# Shaping a nanobody interface against a SCAN box domain

A helical surface that mixes charged, polar and oily side chains sets a binder two tasks at once. It must cover the nonpolar patches closely, and it must offer hydrogen bonds to the polar groups it takes out of water. Here that surface belongs to a SCAN box domain-containing protein from Lophotrochozoa, and the binder is a nanobody.

Target sequence, possibly one domain of the protein: MAQSCPEREMQCVTHWFKSWSPFQKQDFLKDLLDKLVPNNIDSLFDSMKSLGVSDRLPSIFQCQLKLFSEWFSEWSDAERNDFLLKLRVVDSDFVNRFEEEAHKLTSLAPT

Starting nanobody: QLQLVESGGGLVQPGGSLRLSCEASGFDFRVNLMYWYRQAPGKQRELVAFIGTSGSTDYADSVKGRFTISRDNAKNTVYLQMNSLRPEDTAIYYCVTINLFSGGGPAYWGKGTPVTVSS

Predicted starting complex, target first:
């Protein structure tokens, strides 16, 4: 069957993820966490610093993060959740760390 | 329709144990973070325990070593085993779920199950 555009995009990101170094995966973790808390000024500020204040040309990795962010912003909630499930198959330890960090961020402001 | 149904609360003596259950339906349990919160009379809601989609956990300092959260994804159920209960554990206990990527809003809360610890 023909794959949907989000499905191809998810396959692309998971392919990149498998090739990323541990340091790059840490930066991806931070970027993914920033997408959870749009009102977190410190997280947004840190993301802008990592992307926006460098005088050098963006790396291939930085371009990949930008593409991921653009795709992720257009995905539905169901597609974003599907992406997390696919990522867990590839690296369950990464997803565990993501959820632990996300929990600590959300537990500071219980509703 | 999303539903969280807590059970297992009741009256227990100090030092006793209770096991709370929360059955979930109407959403994909596999991708949701699960929590227990509690609210004592006249106090704010506070986190008791967290469990991630693959079983990672965290606890409030006040319950660490006494309470254990677990989940059974096949049964869409989260549990809270409460041991060595103290009067200060008296509260309404709420099952709470969060999907991190659901843009539709905040955590979804169950109706709660009351727990009373008194001599």
């Amino acid at each position: 069957m023909a794959q949907s555009c989000p499905e191809r995009e998810m396959q692309c990101v998971t392919h990149w993820f498998k090739s990323w170094s541990p340091f790059q995966k840490q930066d991806f973790l931070k970027d993914l966490l920033d997408k959870l808390v749009p009102n977190n000024i410190d997280s947004l500020f840190d993301s802008m610093k990592s992307l926006g204040v460098s005088d050098r040309l963006p790396s291939i990795f930085q371009c990949q993060l930008k593409l991921f962010s653009e795709w992720f912003s257009e995905w539905s909630d169901a597609e974003r959740n599907d992406f997390l499930l696919k990522l867990r198959v590839v690296d369950s330890d990464f997803v565990n760390r993501f959820e632990e960090e996300a929990h600590k961020l959300t537990s500071l402001a219980p509703t | 329709q999303l539903q969280l149904v807590e059970s297992g609360g009741g009256l227990v003596q100090p030092g006793g144990s209770l096991r709370l259950s929360c059955e979930a339906s109407g959403f994909d349990f596999r991708v949701n973070l699960m929590y227990w919160y509690r609210q004592a009379p006249g106090k704010q809601r506070e986190l008791v325990a967290f469990i991630g989609t693959s079983g990672s956990t965290d606890y409030a300092d006040s319950v660490k070593g006494r309470f254990t959260i677990s989940r059974d994804n096949a049964k869409n159920t989260v549990y809270l085993q409460m041991n060595s209960l103290r009067p200060e554990d008296t509260a309404i206990y709420y099952c709470v779920t969060i999907n991190l990527f659901s843009g539709g809003g905040p955590a979804y809360w169950g109706k709660g199950t009351p727990v009373t610890v008194s001599s």

All structures and binding effects here come from computation, not measurement. Numbering is sequential along each chain and follows no antibody scheme. Each round changes the template, the best design so far, and is compared with it.

In the starting model, CDR3 sets Leu100 and Phe101 against a hydrophobic patch around target Leu36 and Phe98. CDR2 faces target Arg88, Glu99, Glu100 and His103, while CDR1 also reaches target Asn81 and Leu85.

## Round 1: Arg30Gln and Val31Leu

The Arg30Gln, Val31Leu variant is predicted to lose much of its affinity. In the template's CDR1, Val31 rests against target Asn81 and Leu85, and Arg30 grazes target Leu85 and Arg88. The variant has no reliable bound structure. The longer leucine may crowd the helix, but the loss of the arginine could matter too.

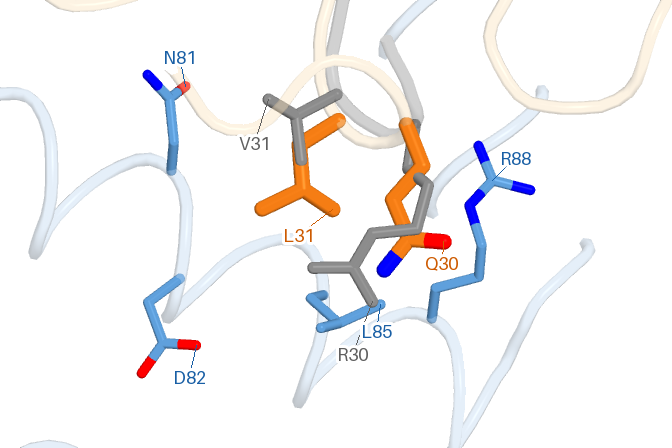
Val31Leu and Arg30Gln near target Asn81, Leu85 and Arg88, with old side chains in gray, new ones in orange and target residues in blue. Here and below, any dashes link polar atoms that lie close in one sampled model; only those that persist from model to model count as bonds in the text.

## Round 2: Asp28Phe, Phe101Tyr and Ser102Lys

With Asp28Phe, Phe101Tyr and Ser102Lys, the modelled association deteriorates sharply. Binder Asp28 and Ser102 make little or no contact, whereas Phe101 nestles among target Leu36, Phe72, Arg80, Leu84 and Phe98. The variant cannot be placed with confidence. One plausible cost is burying a tyrosine hydroxyl in that largely nonpolar pocket.

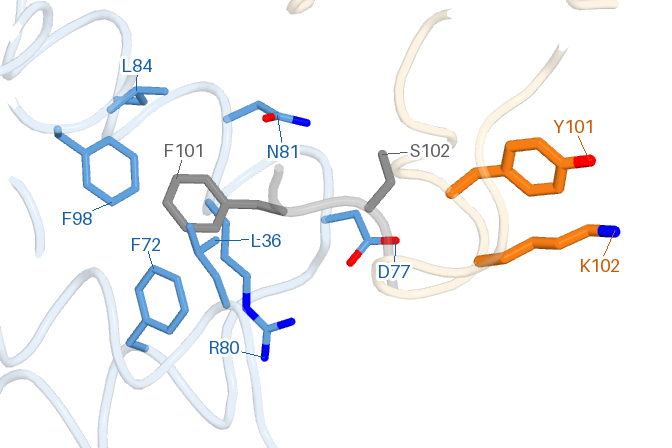
Phe101Tyr and Ser102Lys, overlaid on the template's pose, with target Leu36, Phe72, Asp77 and Phe98.

## Round 3: Arg30Asp and Tyr35Gln

If Arg30Asp and Tyr35Gln are built in, the target is expected to find the binder a far looser partner. Binder Tyr35 lies against target His103 in the template, and no dependable pose emerges for the variant. Glutamine gives up the aromatic face, while aspartate reverses the charge at binder position 30. Either could be responsible.

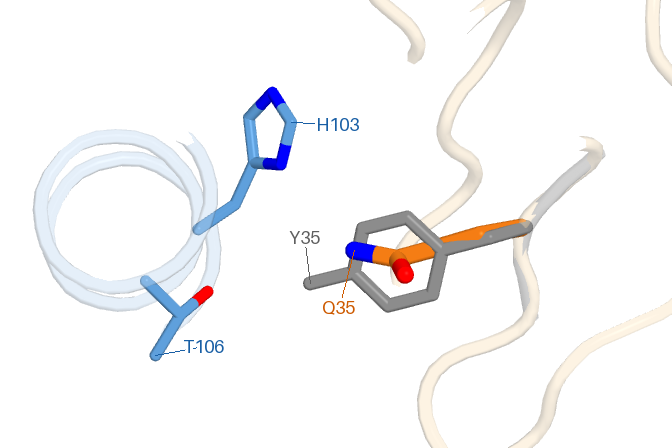
Tyr35Gln, overlaid on the template's pose, beside target His103 and Thr106.

## Round 4: Ser54Gly and Leu100Pro

The Ser54Gly and Leu100Pro changes seem to do little to predicted binding. Binder position 54 only brushes target Arg88, Asn96 and Glu99, as either serine or glycine. Pro100 keeps the leucine's contacts with target Leu36 and Phe98 but loses Ala102, suggesting that a compact nonpolar ring can cover enough of this patch. The starting design remains the template.

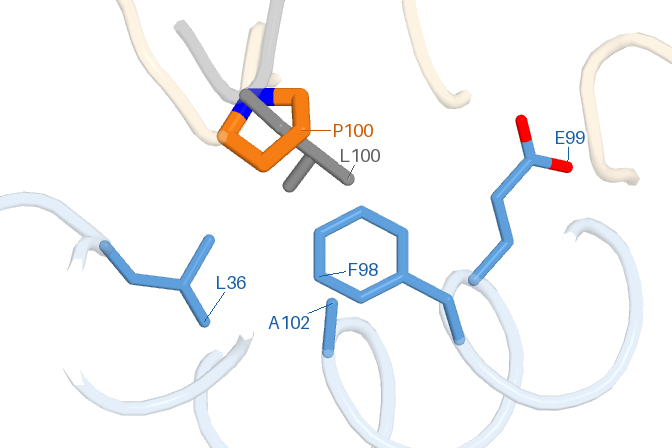
Leu100Pro with target Leu36, Phe98 and Ala102.

## Round 5: Thr53Ser and Ser102Tyr

The Thr53Ser, Ser102Tyr variant gains predicted affinity. In CDR2, Ser53 gives up the threonine's packing on target Glu99, keeps the hydrogen bonds to target Arg88 and Glu99, and adds one from its backbone to Arg88. Dropping the methyl group may let the loop settle more comfortably.

In CDR3, Tyr102 leans on target Asp77, which serine hardly reaches, and binder Ala107 now meets target Pro110. The credit cannot be divided, and both changes enter the template.

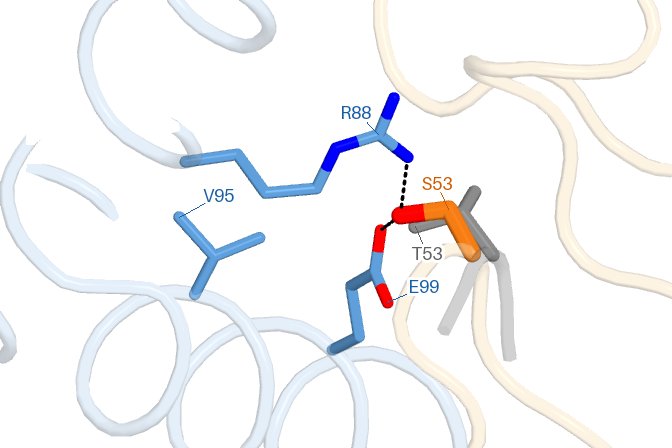
Thr53Ser with target Arg88, Val95 and Glu99.

## Round 6: Arg30Ser and Ser56Asn

With Arg30Ser and Ser56Asn, the computed association weakens greatly. In this template, binder Arg30 lies on target Leu85 and bonds through its backbone to Arg88, while binder Ser56 fits against target Asn96 and Glu100. The variant's placement is uncertain. A serine at 30 may be too short to reach the leucine, or an amide at 56 too large for its space.

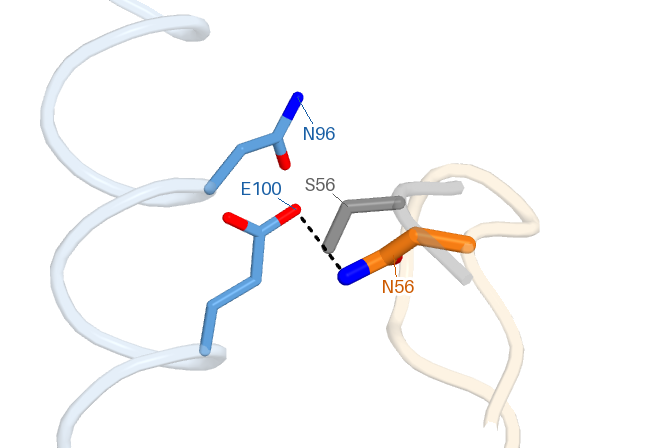
Ser56Asn beside target Asn96 and Glu100.

## Round 7: Arg30Lys, Leu33Ile and Ser56Met

Given Arg30Lys, Leu33Ile and Ser56Met, the binder is predicted to be a much looser partner. No trustworthy pose remains to show why. Lysine preserves the charge at 30, but isoleucine moves the branch point of a side chain that rests on target Glu99. Methionine also brings a long, oily chain to the polar surface of target Asn96 and Glu100.

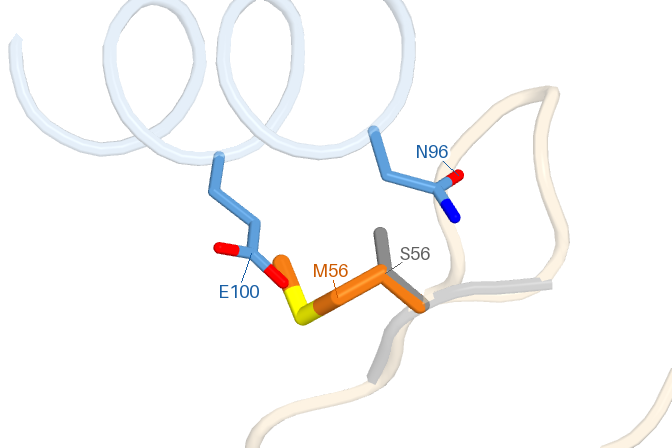
Ser56Met, overlaid on the template's pose, with target Asn96 and Glu100.

## Round 8: Gly55Ser and Gly103Tyr

The Gly55Ser and Gly103Tyr changes seem to help predicted binding. Binder Ser55 forms a hydrogen bond to target Asn96, which glycine only skims. Binder Tyr103 has no lasting contact and loses the glycine's backbone bond to target Asp77. The backbone bonds from binder Arg30 and Ser53 to target Arg88 also disappear.

The new bond may contribute, but the contacts do not fully explain the gain. Both changes are carried forward.

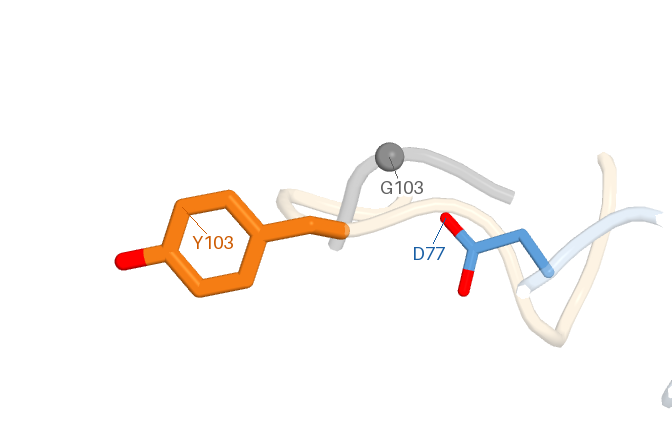
Gly103Tyr near target Asp77.

## Round 9: Ser53Thr, Val96Glu and Asn99Asp

The Ser53Thr, Val96Glu, Asn99Asp variant suffers a large loss of predicted affinity. It has no well-defined pose. Thr53 is accommodated in the starting design, so suspicion falls on the two new acids in CDR3. One replaces a valine lying on target Pro110. The other replaces an amide bonded to target Asn81 with a carboxylate that can only accept hydrogen bonds.

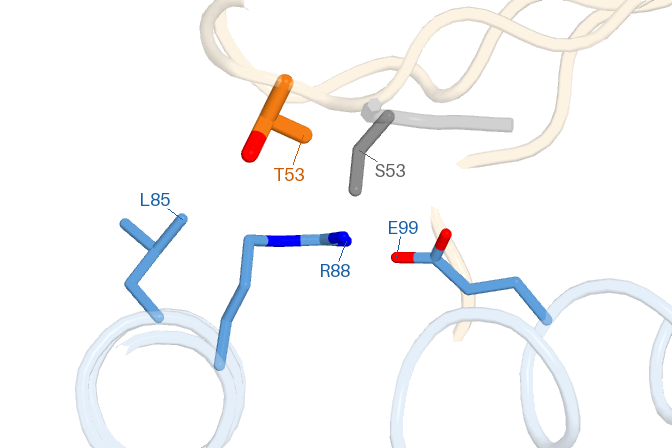
Ser53Thr with target Leu85, Arg88 and Glu99.

## Round 10: Ser56Tyr, Asn99Gln and Tyr102Val

With Ser56Tyr, Asn99Gln and Tyr102Val, the modelled association deteriorates markedly. Binder Tyr56 still touches target Glu100 but loses the serine's hydrogen bond to it and the contact with target Asn96. Binder Gln99, one carbon longer than asparagine, no longer bonds to target Asn81. Val102 keeps the contact with target Asp77.

Nearby, binder Leu100 leaves target Ala102, and binder Phe101 trades target Asn81 for Leu32, Lys35 and a backbone bond to Arg80. These new contacts apparently cannot offset the lost ones.

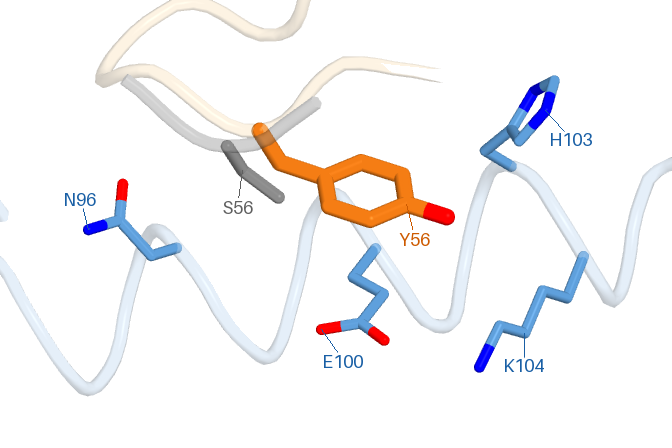
Ser56Tyr with target Asn96, Glu100, His103 and Lys104.

## Round 11: Phe101Val and Tyr103Gly

If Phe101Val and Tyr103Gly are introduced, the target is expected to hold the binder far more loosely. Binder Val101 touches target Asp77, Arg80 and Asn81, but none of the hydrophobic residues Leu36, Phe72, Leu84 and Phe98. Binder Asn99, Leu100 and Trp109 lose their contacts with target Asn81, Leu36 and Pro110, respectively.

An emptied pocket is the likeliest cause. Binder position 103 has no steady contact in either form, though an indirect effect is possible.

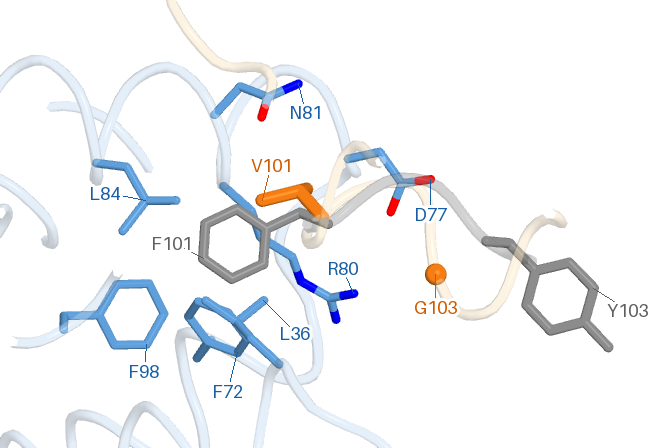
Phe101Val and Tyr103Gly with target Leu36, Phe72, Asp77, Leu84 and Phe98.

## Round 12: Ser54Gly, Ser55Thr and Tyr102Ser

The Ser54Gly, Ser55Thr and Tyr102Ser changes are predicted to help. Binder Thr55 retains the hydrogen bond to target Asn96, while Gly54 and Ser102 keep only faint contact with target Arg88 and Asp77, respectively.

The gains appear elsewhere. Binder Ser56 bonds to the backbone of target Asn96, and binder Tyr37 and Val96 close in on target Leu108, although binder Trp109 leaves target Pro110. Glycine may ease the CDR2 turn in this setting, but it brings no net gain alongside Leu100Pro in round 4. All three changes join the template.

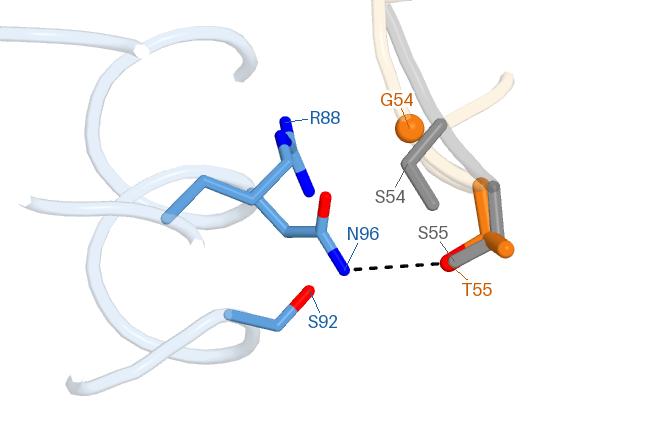
Ser54Gly and Ser55Thr with target Arg88, Ser92 and Asn96.

## Round 13: Gly52Lys, Ser56Lys and Asn99Tyr

The Gly52Lys, Ser56Lys, Asn99Tyr variant is computed to bind far more weakly. No credible pose is found. Lysines might seem suited to target Glu99 and Glu100, but they replace very small residues and may not fit. The changes also remove the binder side chains that bond to target Asn96, Glu100 and Asn81.

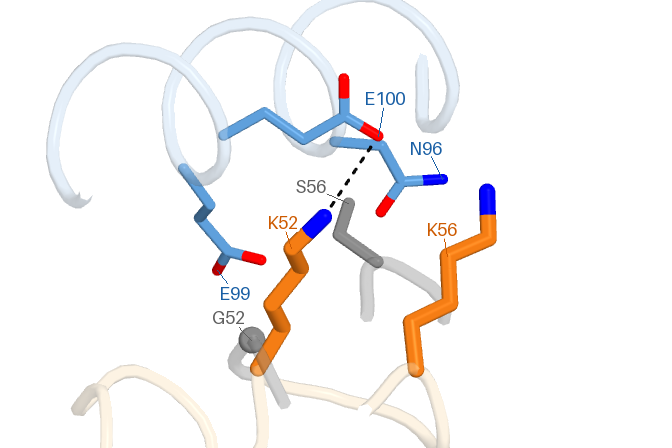
Ser56Lys and Gly52Lys with target Asn96, Glu99 and Glu100.

## Round 14: Ser53Gln and Ile98Met

With Ser53Gln and Ile98Met, the predicted association falls away steeply. Binder Ser53 bonds to both target Arg88 and Glu99, whereas binder Ile98 only grazes target Leu108. The variant's bound geometry is unresolved. Glutamine can form hydrogen bonds too, but its longer reach may overshoot these partners.

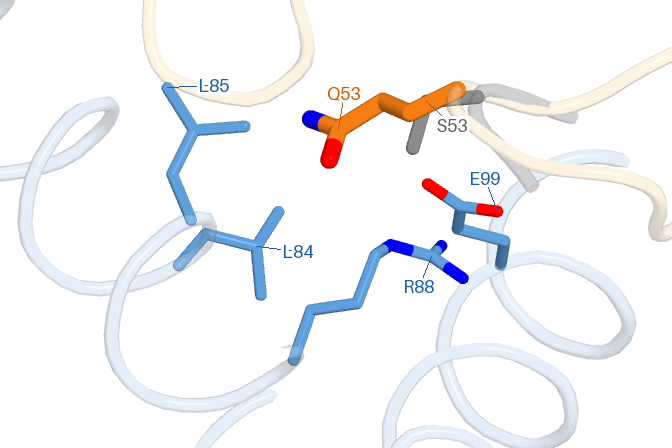
Ser53Gln with target Leu85, Arg88 and Glu99.

## Round 15: Ser53Tyr and Ser56Thr

Once Ser53Tyr and Ser56Thr are in place, the binder is modelled as a much looser partner. Tyr53 spreads over target Leu85, Arg88 and Glu99 and keeps its backbone bond, but the side-chain hydrogen bonds are gone. Binder Thr56 loses the bond to target Glu100.

Binder Gly54 and Tyr103 gain contacts with target Glu99 and Val37, respectively, yet binder Tyr37 and Val96 leave target Leu108, and the bond to target Asn81 breaks. The added bulk may shift the whole interface.

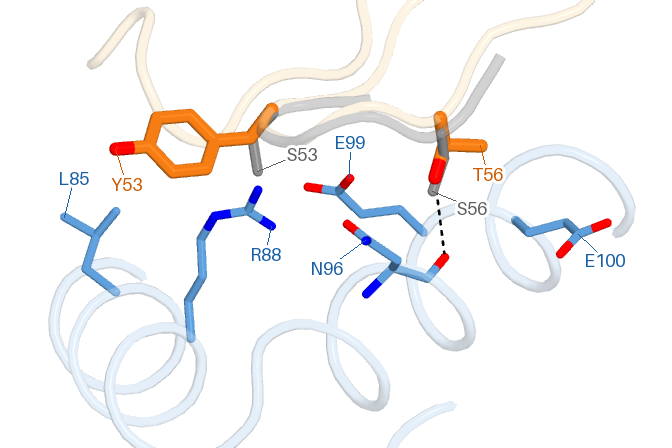
Ser53Tyr and Ser56Thr with target Leu85, Arg88, Asn96, Glu99 and Glu100.

## Round 16: Gly54Ser and Asn99Ile

The Gly54Ser and Asn99Ile changes seem to hurt predicted binding badly. Binder position 54 stays peripheral, while the nonpolar Ile99 cannot hydrogen-bond to target Asn81. Binder Ser56 loses its bond to the target Asn96 backbone, and binder Val96 and Ala107 part from target Leu108. Since earlier templates accommodate Ser54, isoleucine is the stronger suspect.

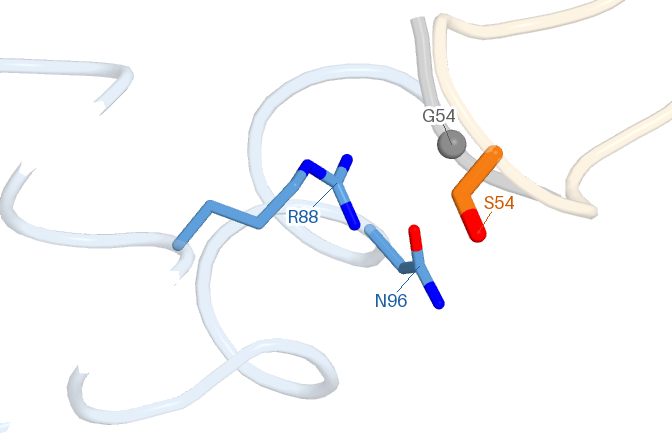
Gly54Ser near target Arg88 and Asn96.

## Round 17: Asn99Val and Ala107Tyr

The Asn99Val, Ala107Tyr variant loses predicted affinity, though less severely than the previous one. Binder Val99 makes no stable contact, so the bond to target Asn81 is again missing. Tyr107 exchanges target Leu108 for Thr106 and Ala109, and binder Val96 also leaves that leucine. The tyrosine's new packing may compensate in part.

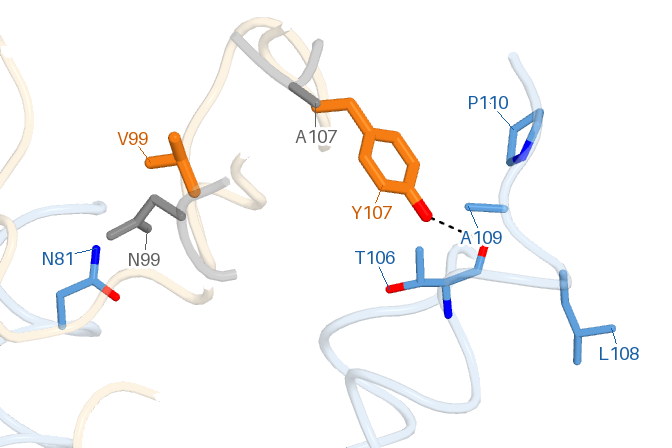
Ala107Tyr and Asn99Val with target Asn81, Thr106, Leu108 and Ala109.

## Round 18: Asp58Glu and Phe101Glu

With Asp58Glu and Phe101Glu, the computed association worsens drastically. The model settles on no convincing pose. Replacing the phenyl ring with a carboxylate would either bury a charge in the hydrophobic pocket or leave it unfilled. Lengthening binder Asp58 could also disturb its hydrogen bond to target His103.

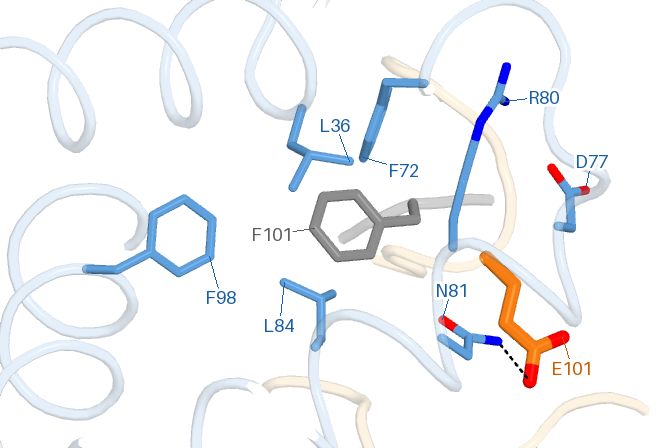
Phe101Glu with target Leu36, Phe72, Arg80, Leu84 and Phe98.

## Round 19: Leu33Tyr and Phe50Leu

If Leu33Tyr and Phe50Leu are engineered in, the target is predicted to find the binder a far weaker partner. In the template, binder Leu33 rests on target Glu99 and binder Phe50 on target His103. The variant cannot be positioned reliably. Tyrosine may overfill the first site, while leucine removes a flat ring from the second.

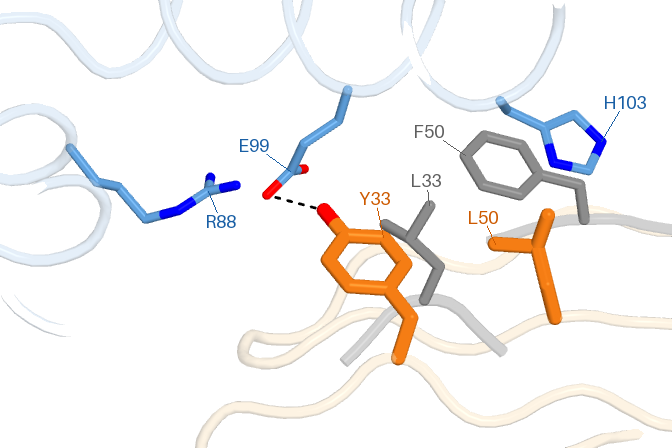
Leu33Tyr and Phe50Leu with target Arg88, Glu99 and His103.

## What this target wants from a binder

The best design is the template from round 12, with far better predicted binding than the start. It differs from the start by Thr53Ser, Ser54Gly, Gly55Thr and Gly103Tyr.

Final nanobody: QLQLVESGGGLVQPGGSLRLSCEASGFDFRVNLMYWYRQAPGKQRELVAFIGSGTSTDYADSVKGRFTISRDNAKNTVYLQMNSLRPEDTAIYYCVTINLFSYGGPAYWGKGTPVTVSS

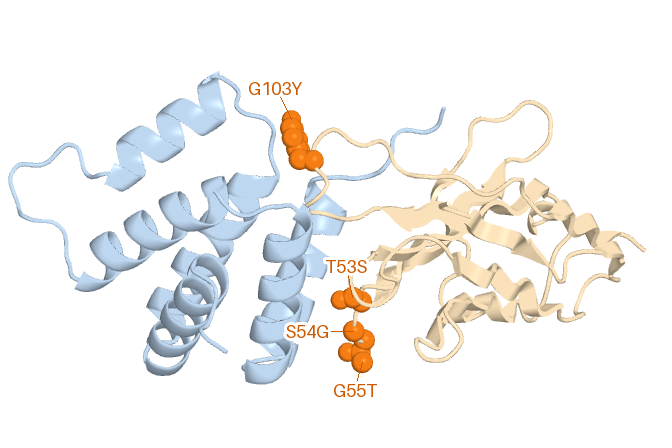
The whole final complex, with the target in pale blue, the binder in pale orange and side chains that differ from the start as orange spheres.

Every round combines changes, so preferences at single positions are inferences. In CDR3, the predictions favor phenylalanine at 101 for the pocket lined by target Leu36, Phe72, Leu84 and Phe98, with a nonpolar neighbor at 100. They also favor binder Asn99 as the partner for target Asn81, since every variant that replaces it fares worse. Binder position 102 accepts serine or tyrosine, and any benefit of Tyr103 remains unexplained.

In CDR2, the predictions favor small residues: Ser53 bonding to target Arg88 and Glu99, serine or threonine at 55 bonding to target Asn96, and Ser56 bonding to target Asn96 and Glu100. Binder Tyr35, Phe50 and Asp58 supply rings and hydrogen bonds around target His103. In CDR1, Arg30 and Val31 cover target Leu85, and Leu33 covers target Glu99. Binder Val96 and Ala107, with framework Tyr37 and Arg45, hold the target's tail from Leu108 to Thr111.

The predictions argue against bulk at binder positions 53 and 56, a smaller or more polar residue at 101, and the loss of the rings facing target His103. They favor a filled hydrophobic pocket, with short hydrogen-bonding side chains on the polar surface around it.